# Reshaping an antibody Fv against a DUF4440 protein

The target was a DUF4440 domain-containing protein from Actinomycetes.

Target sequence: MDSDQNDQSTESLRAAERRLQAAQLAADTATLDVLLDDRLVFTGPDGTLYRKSDDLELQKSGRQRLTRVDEEELTVLAVGTTGVTWFLGTVAGTFQGQEFASRVRYTRTWVHDGRAGWRVIAAHVTPV

Starting Fv, numbered sequentially along each chain: VH: EVQLVQSGAEVKKPGASVKVSCKASGYTFTDYYMHWVRQAPGQGLEWIGGIFPKSGTTIYRRKFQGRVTMTADTSTSTVYMELSSLRSEDTAVYYCARFLYFSFDYWGQGTLVTVSS VL: DVQVTQSPSSLSASVGDRVTITCRSSQSLNPIIIFLRVSWYLHKPGKAPQLLIYEYSKRASGVPDRFSGSGSGTDFTLTISSLQPEDFATYYCMQGFQLVSTFGQGTKVEIK

Computed backbone of the complex, before any changes:
């Protein structure tokens, strides 16, 4: 197998993860709509399942606003058209006017569509 | 066993600053947030903020943003809270508390800060 | 702002009484990446606060089994099944938005 393709996939996935972080911080729903697969299901820290539309509505409504996404660590694994990212860091912001902050581990599973690039199809967040 | 030992009582004039210390022992200092909570005379408990010693990351209640600074010295296992531009309503007992299981399981003995002219 | 309200603000009771204290938030918050947790504290004059209950209903180490916590949504309860002389104190609930904490105003439990 060509190690240059794996290196390029790892770099492109790392860039996609950081593009997602920037879009979340900016509440950039156009970019989020591109980076999140329509089939996305993600698990919140209490085990509740959410869909892409739940996340986009939250950003569009302004009910949740992030003010900090501080990356401590980012691990990236790309295997063919499948990718996994492990983020460790602090997220902070407001929800309906209530301040929140948490140090979290995000695990995201990505798929690469040759035309659309990397998109998230599953995620889980847990506080650490 | 876990112990949090705070610096002694302080008397300050309005407009001054105060820096309270909290020395931790009996656990891995860098693995836990340390928070600060105060109680003014005749009032309830009020959360101020917290710090994660490993990274220096801080979280402050909005009303204290701009007046409070928390720092950690990992070589001495000590957290500091500095509150500036003191007012008479800042008179309170200030507690440090360790954060575990989304709660405060161990508390310092408290430090009385009195702000009077 | 989410407000945390305890009821009652004070009560008088005798040794052996069952005491119930409630803690309500003004709204249920359900942010996708963050969760709410409730804990309860005992505070006596001249002493540091003491954790009694964490994560709604779990007793902290060394806390007697007469203390119990319950509730869900916006309504949470601390119960003391048989009040003892050492239980006369002020009790606080705390609602944590993970690293951000908000205390209720307190409930003073006094001897009748």
């Amino acid at each position: 197998m060509d190690s240059d393709q794996n290196d390029q996939s790892t770099e492109s996935l790392r860039a996609a993860e950081r593009r997602l972080q920037a879009a979340q911080l900016a509440a950039d729903t156009a970019t989020l709509d591109v980076l999140l697969d329509d089939r996305l299901v993600f698990t919140g820290p209490d085990g509740t399942l959410y869909r892409k539309s739940d996340d986009l509505e939250l950003q569009k409504s302004g009910r949740q606003r992030l003010t900090r996404v501080d990356e401590e660590e980012l691990t990236v694994l790309a295997v063919g058209t499948t990718g996994v990212t492990w983020f460790l860091g602090t997220v902070a912001g407001t929800f309906q006017g209530q301040e929140f902050a948490s140090r979290v581990r995000y695990t995201r599973t990505w798929v690469h569509d040759g035309r659309a690039g990397w998109r998230v199809i599953a995620a889980h967040v847990t506080p650490v | 066993e876990v112990q949090l030992v705070q610096s002694g009582a302080e008397v300050k004039k309005p407009g001054a600053s105060v820096k309270v210390s909290c020395k931790a022992s009996g656990y891995t200092f860098t693995d836990y947030y340390m928070h600060w909570v105060r109680q003014a005379p005749g009032q309830g408990l009020e959360w101020i903020g917290g710090i994660f010693p490993k990274s220096g990351t801080t979280i402050y209640r909005r009303k204290f943003q701009g007046r409070v600074t928390m720092t950690a010295d990992t070589s001495t296992s000590t957290v500091y809270m500095e509150l500036s531009s003191l007012r008479s309503e800042d008179t309170a007992v200030y507690y440090c508390a360790r954060f575990l299981y989304f709660s405060f399981d161990y508390w310092g003995q408290g430090t009385l800060v009195t702000v009077s002219s | 702002d989410v407000q945390v309200t305890q009821s009652p603000s004070s009560l008088s009771a005798s040794v052996g009484d069952r005491v119930t204290i409630t803690c309500r938030s003004s709204q249920s918050l359900n942010p996708i990446i963050i969760f709410l947790r409730v804990s309860w504290y005992l505070h006596k004059p001249g002493k540091a606060p003491q954790l009694l209950i964490y994560e709604y209903s779990k007793r902290a180490s060394g806390v007697p089994d007469r203390f119990s916590g319950s509730g869900s949504g916006t309504d949470f309860t601390l119960t003391i099944s048989s009040l003892q002389p050492e239980d006369f104190a002020t009790y606080y609930c705390m609602q944590g938005f993970q690293l951000v904490s908000t205390f209720g105003q307190g409930t003073k439990v006094e001897i009748k």

Nothing here was measured; all structures and outcomes are computed predictions.

## Heavy CDR-H2 beside target Glu72 and Arg103

The first variant, heavy Phe52→Leu, was predicted to bind better and became the working design. Phenylalanine had rested against target Arg103, whereas leucine also reached target Glu72. Nearby, the heavy Asp31 backbone gained a hydrogen bond to target Arg103, heavy Tyr33 gained one to target Thr90, and heavy Lys54 formed a salt bridge with target Glu72. The smaller side chain probably let these polar neighbours settle closer to the target's strands.

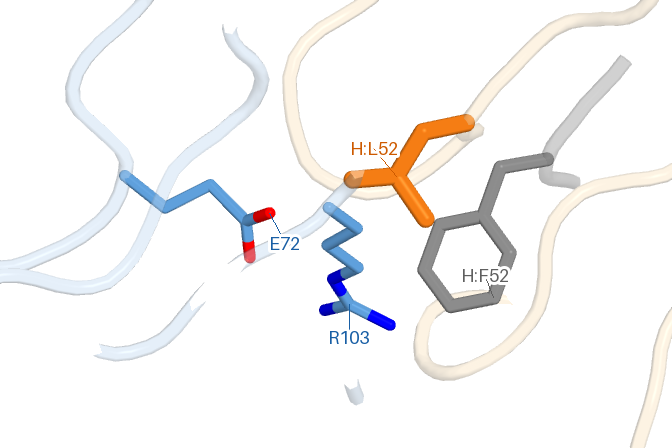
Heavy Phe52→Leu beside target Glu72 and Arg103, with the old side chain gray, the new one orange and the target residues blue. Only one of the repeated predictions is pictured each time, with dashes for its possible hydrogen bonds; the discussion ignores those that don't recur across predictions.

## Light CDR-L1 and CDR-L3

With light Ile32→Gly, computed binding went down, so isoleucine stayed. It had nestled against target Phe42, Tyr50 and Leu58, a hydrophobic patch that glycine has no side chain to cover. Losing that burial is a plausible cause, although the variant could not be placed reliably on the target.

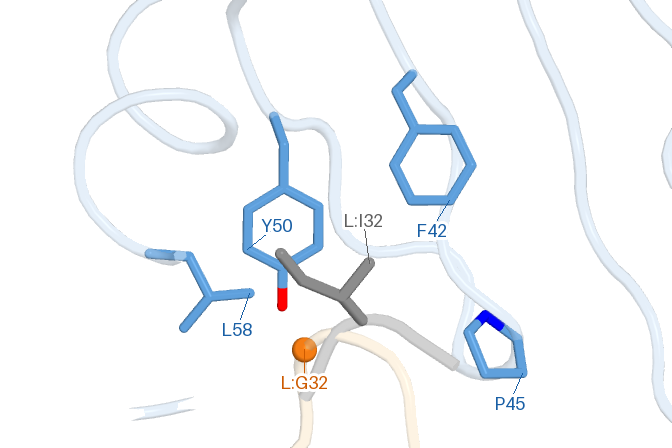
Light Ile32→Gly with target Phe42, Pro45, Tyr50 and Leu58.

Light Gln98→Leu was expected to reduce affinity sharply and was dropped. Glutamine had hydrogen-bonded to target Ser102 and lain against it and target Pro127. Leucine's side chain cannot make that bond, but no trustworthy structure emerged to show what it did instead.

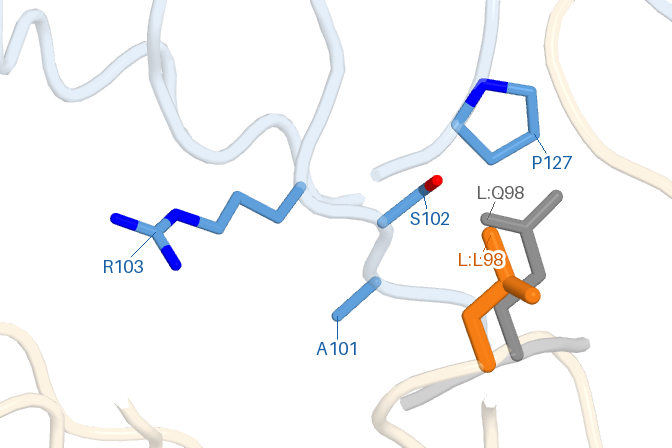
Light Gln98→Leu with target Ala101, Ser102, Arg103 and Pro127.

At the same position, light Gln98→Gly was predicted to boost binding and joined the working design. Glycine only grazed target Ala101 and Ser102, so the hydrogen bond was dispensable. The spot may be cramped: glutamine could partly repay its bulk with a polar bond, leucine could not, and glycine would leave the loop room to settle.

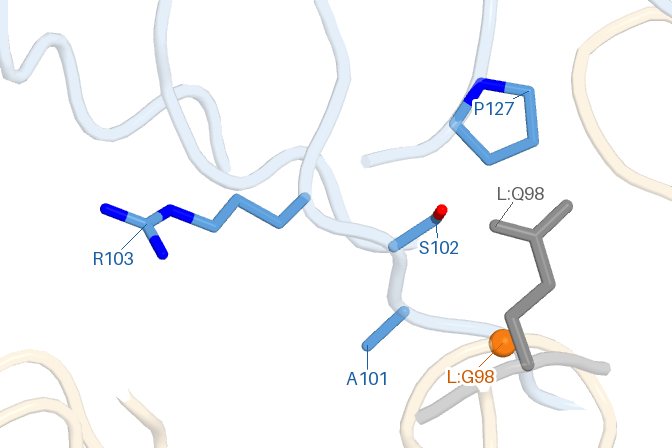
Light Gln98→Gly with target Ala101, Ser102, Arg103 and Pro127.

## The target's strands and its Asp46 loop

Heavy Ser55→Thr/light Asn30→Lys was more likely to bind, by the model, and both substitutions were carried forward. Serine had made no lasting contact, while threonine, larger by a methyl group, leaned on target Glu72. Asparagine had skimmed target Phe95; lysine also brushed target Asp46, whose negative charge complements it. Either substitution could have been responsible.

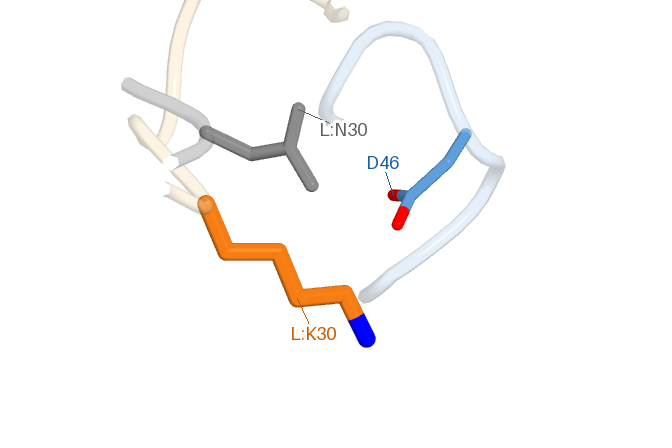
Light Asn30→Lys beside target Asp46.

The variant with heavy Ile59→His was predicted to bind worse and was set aside. Histidine kept isoleucine's contact with target Ala101 and added target Thr90. Elsewhere, heavy Arg62 gained packing against target Glu99, while heavy Thr57 left target Asp70. These contacts do not readily explain the result.

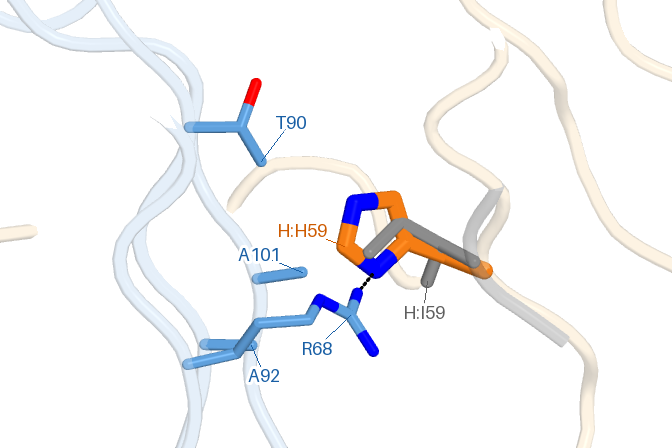
Heavy Ile59→His with target Arg68, Thr90, Ala92 and Ala101.

Heavy Asp31→Tyr/heavy Leu52→Tyr was predicted to diminish binding, leaving the working design unchanged. Heavy position 31 lost its backbone bond to target Arg103, and heavy position 52 still touched that arginine but no longer target Glu72. The bond from heavy Tyr33 to target Thr90 disappeared, as did the salt bridges from heavy Lys54 to target Glu72 and Glu73. The added rings may have crowded this polar network, though their separate effects are unknown.

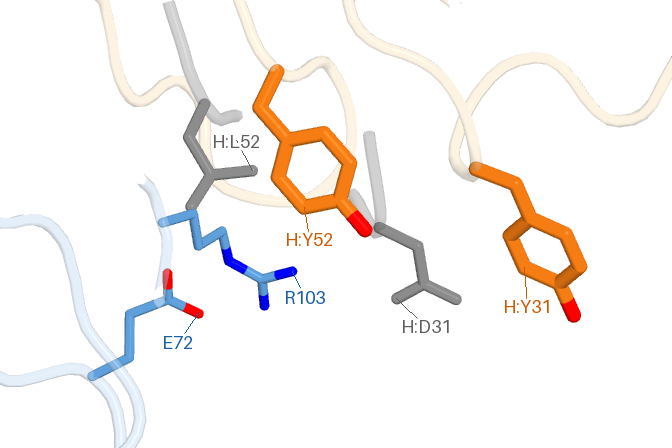
Heavy Asp31→Tyr/heavy Leu52→Tyr with target Glu72 and Arg103.

For heavy Tyr33→Pro/heavy Thr55→Gly, computed binding went down steeply, and neither was kept. Tyrosine had hydrogen-bonded to target Thr90 and pressed against target Arg103, while threonine had touched target Glu72. Neither replacement held a stable contact. Heavy Asp31 also let go of target Arg103, and heavy Leu52 and Lys54 lost interactions with target Glu72. Proline and glycine both alter backbone preferences, so the loops may have changed shape.

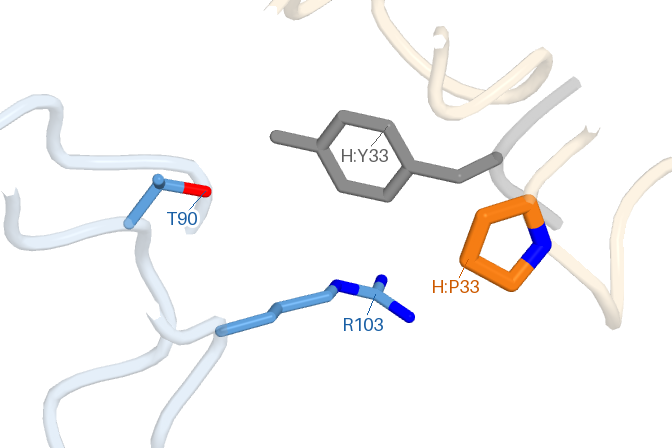
Heavy Tyr33→Pro with target Thr90 and Arg103.

Pairing heavy Lys54→His/light Lys30→Met made the Fv less likely to bind, by the model, so both lysines remained. Heavy Lys54 had formed salt bridges with target Glu72 and Glu73, despite lying near the positive target Arg103. Histidine, usually uncharged, offered only a hydrogen bond to target Glu72. Light Met30 still skimmed target Phe95 but no longer target Asp46. Poorer charge pairing at either site could account for the decline.

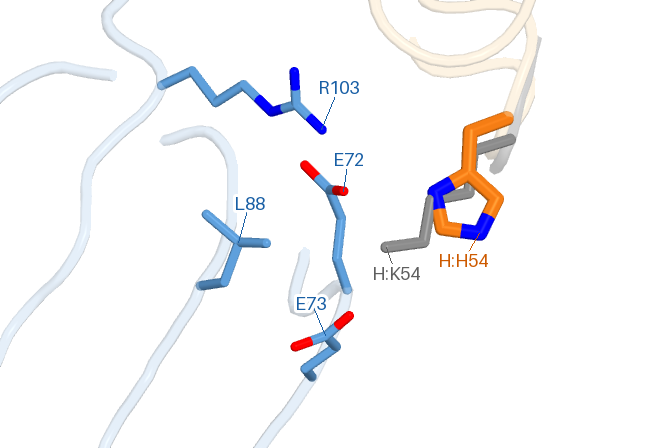
Heavy Lys54→His with target Glu72, Glu73, Leu88 and Arg103.

Heavy Tyr33→Arg/light Leu99→Phe was predicted to bind far worse and was discarded. Phenylalanine preserved leucine's backbone bond to target Ala101 and its packing against target Ala101 and Ser102, and also reached target Arg103. Heavy Arg33 lost tyrosine's hold on target Thr90 and Arg103, and heavy Asp31, Leu52 and Lys54 shed contacts too. Repulsion between the binder and target arginines is a reasonable suspect, but the variant did not isolate it.

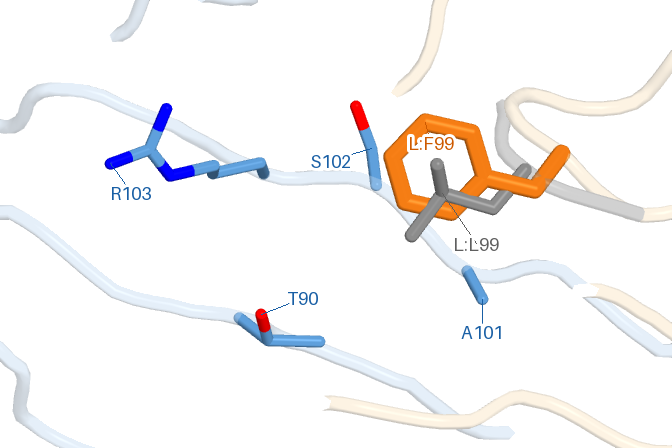
Light Leu99→Phe with target Thr90, Ala101, Ser102 and Arg103.

The combination heavy Tyr33→Glu/light Lys30→Leu was expected to reduce affinity greatly and was not adopted. Its placement on the target was too uncertain for contacts to be read. Glutamate might in principle attract target Arg103, but it lacks the ring that had lain against that residue, and leucine removed a positive charge near target Asp46. Every variant lacking heavy Tyr33 fared very poorly, which suggests that it matters, although each carried another substitution.

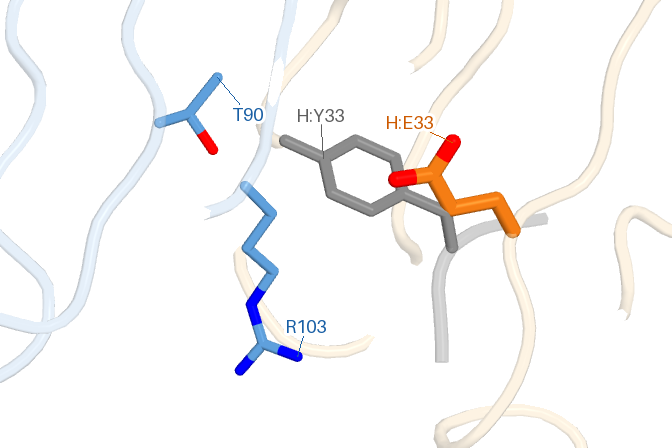
Heavy Tyr33→Glu with target Thr90 and Arg103.

## Heavy position 52 and the light-chain loops

Heavy Leu52→Phe/light Gly98→Gln, which restored two starting residues, was predicted to diminish binding substantially and was dropped. Glutamine regained its bond to target Ser102, and phenylalanine touched target Glu72 and Arg103 as leucine had. However, heavy Asp31 lost its bond to target Arg103, heavy Lys54 its salt bridge with target Glu73, and heavy Thr57 its contact with target Asp70. The outcome agreed with the earlier single substitutions at these positions.

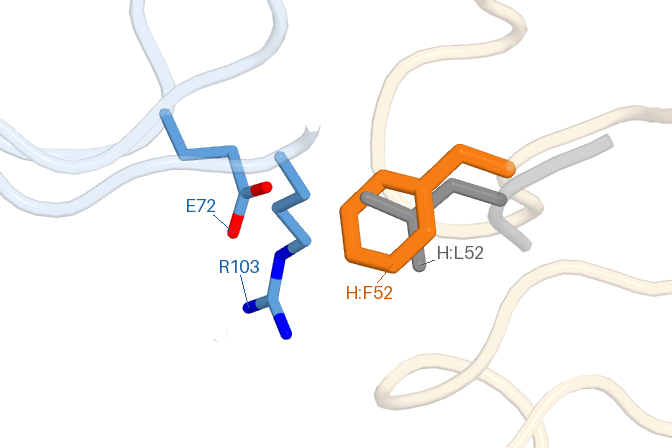
Heavy Leu52→Phe with target Glu72 and Arg103.

With heavy Leu52→Phe/light Ile32→Met, computed binding stayed about level, and the working design was retained. Methionine covered the same target Phe42, Tyr50 and Leu58 patch as isoleucine and extended to target Asp54 and Asp55, while light Leu29 and Lys30 gained contacts. Phenylalanine kept target Arg103 but lost target Glu72, and the heavy Asp31 bond and heavy Lys54 salt bridges vanished. Light-chain gains may have offset heavy-chain losses.

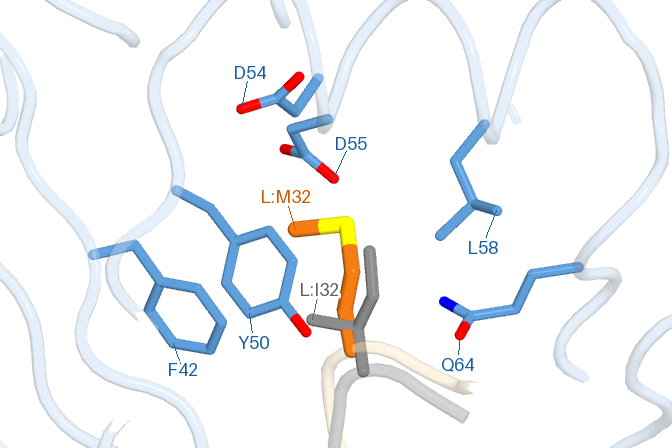
Light Ile32→Met with target Phe42, Tyr50, Asp54, Asp55, Leu58 and Gln64.

Light Pro31→Ser/light Phe35→Ile was expected to enhance affinity and entered the working design. Each position kept its partner, target Phe95 for serine and target Asp46 for isoleucine. Around them, light Lys30 gained a hydrogen bond to target Thr48 and light Phe97 met target Phe95, while heavy Thr57 left target Asp70 and light Ile33 left target Val125. A freer backbone, a smaller side chain or both may have let CDR-L1 reseat itself.

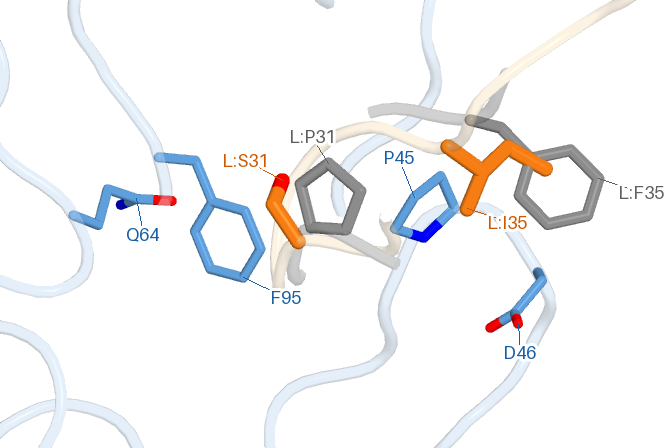
Light Pro31→Ser/light Phe35→Ile with target Pro45, Asp46, Gln64 and Phe95.

## The interface as a whole

That variant was the best overall, combining heavy Phe52→Leu/Ser55→Thr with light Asn30→Lys/Pro31→Ser/Phe35→Ile/Gln98→Gly. It was predicted to bind far better than the starting Fv, with moderate confidence in the modelled interface.

Final Fv: VH: EVQLVQSGAEVKKPGASVKVSCKASGYTFTDYYMHWVRQAPGQGLEWIGGILPKTGTTIYRRKFQGRVTMTADTSTSTVYMELSSLRSEDTAVYYCARFLYFSFDYWGQGTLVTVSS VL: DVQVTQSPSSLSASVGDRVTITCRSSQSLKSIIIILRVSWYLHKPGKAPQLLIYEYSKRASGVPDRFSGSGSGTDFTLTISSLQPEDFATYYCMQGFGLVSTFGQGTKVEIK

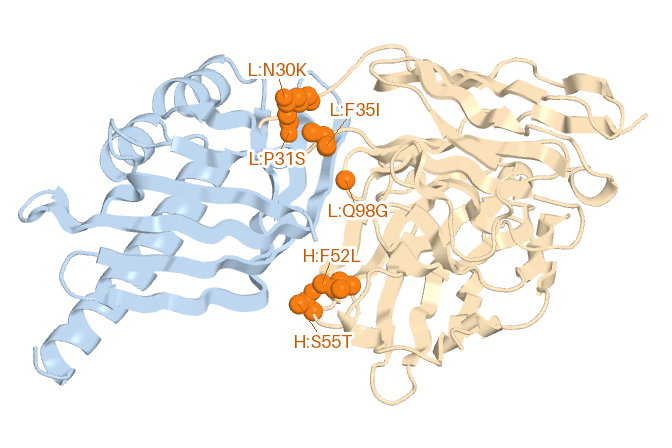
The whole final complex, with the target pale blue, the binder pale orange and the side chains that differ from the start as orange spheres.

On the heavy chain, the predictions favor a network around target Glu72, Glu73, Thr90 and Arg103. It draws on tyrosine at position 33 for packing and hydrogen bonding, leucine at 52 for a compact fit, and lysine at 54 for charge pairing, with threonine at 55 as a possible helper.

On the light chain, they favor a sizeable hydrophobic residue at 32 against target Phe42, Tyr50 and Leu58, and glycine at 98 beside the backbone bond from light Leu99 to target Ala101. Light Lys30, which finished in a salt bridge with target Asp46, was favored only in paired substitutions, as were light Ser31 and Ile35. Light Ile33, Ile34, Phe97 and Val100 surrounded target Phe100 with nonpolar side chains but were never varied.

The predictions argue against replacing heavy Tyr33, removing the charge of heavy Lys54, or placing an aromatic ring at heavy 52, histidine at heavy 59, glycine at light 32 or leucine at light 98. Overall, they tend to favor side chains that let their neighbours engage the target over those that merely add contacts of their own.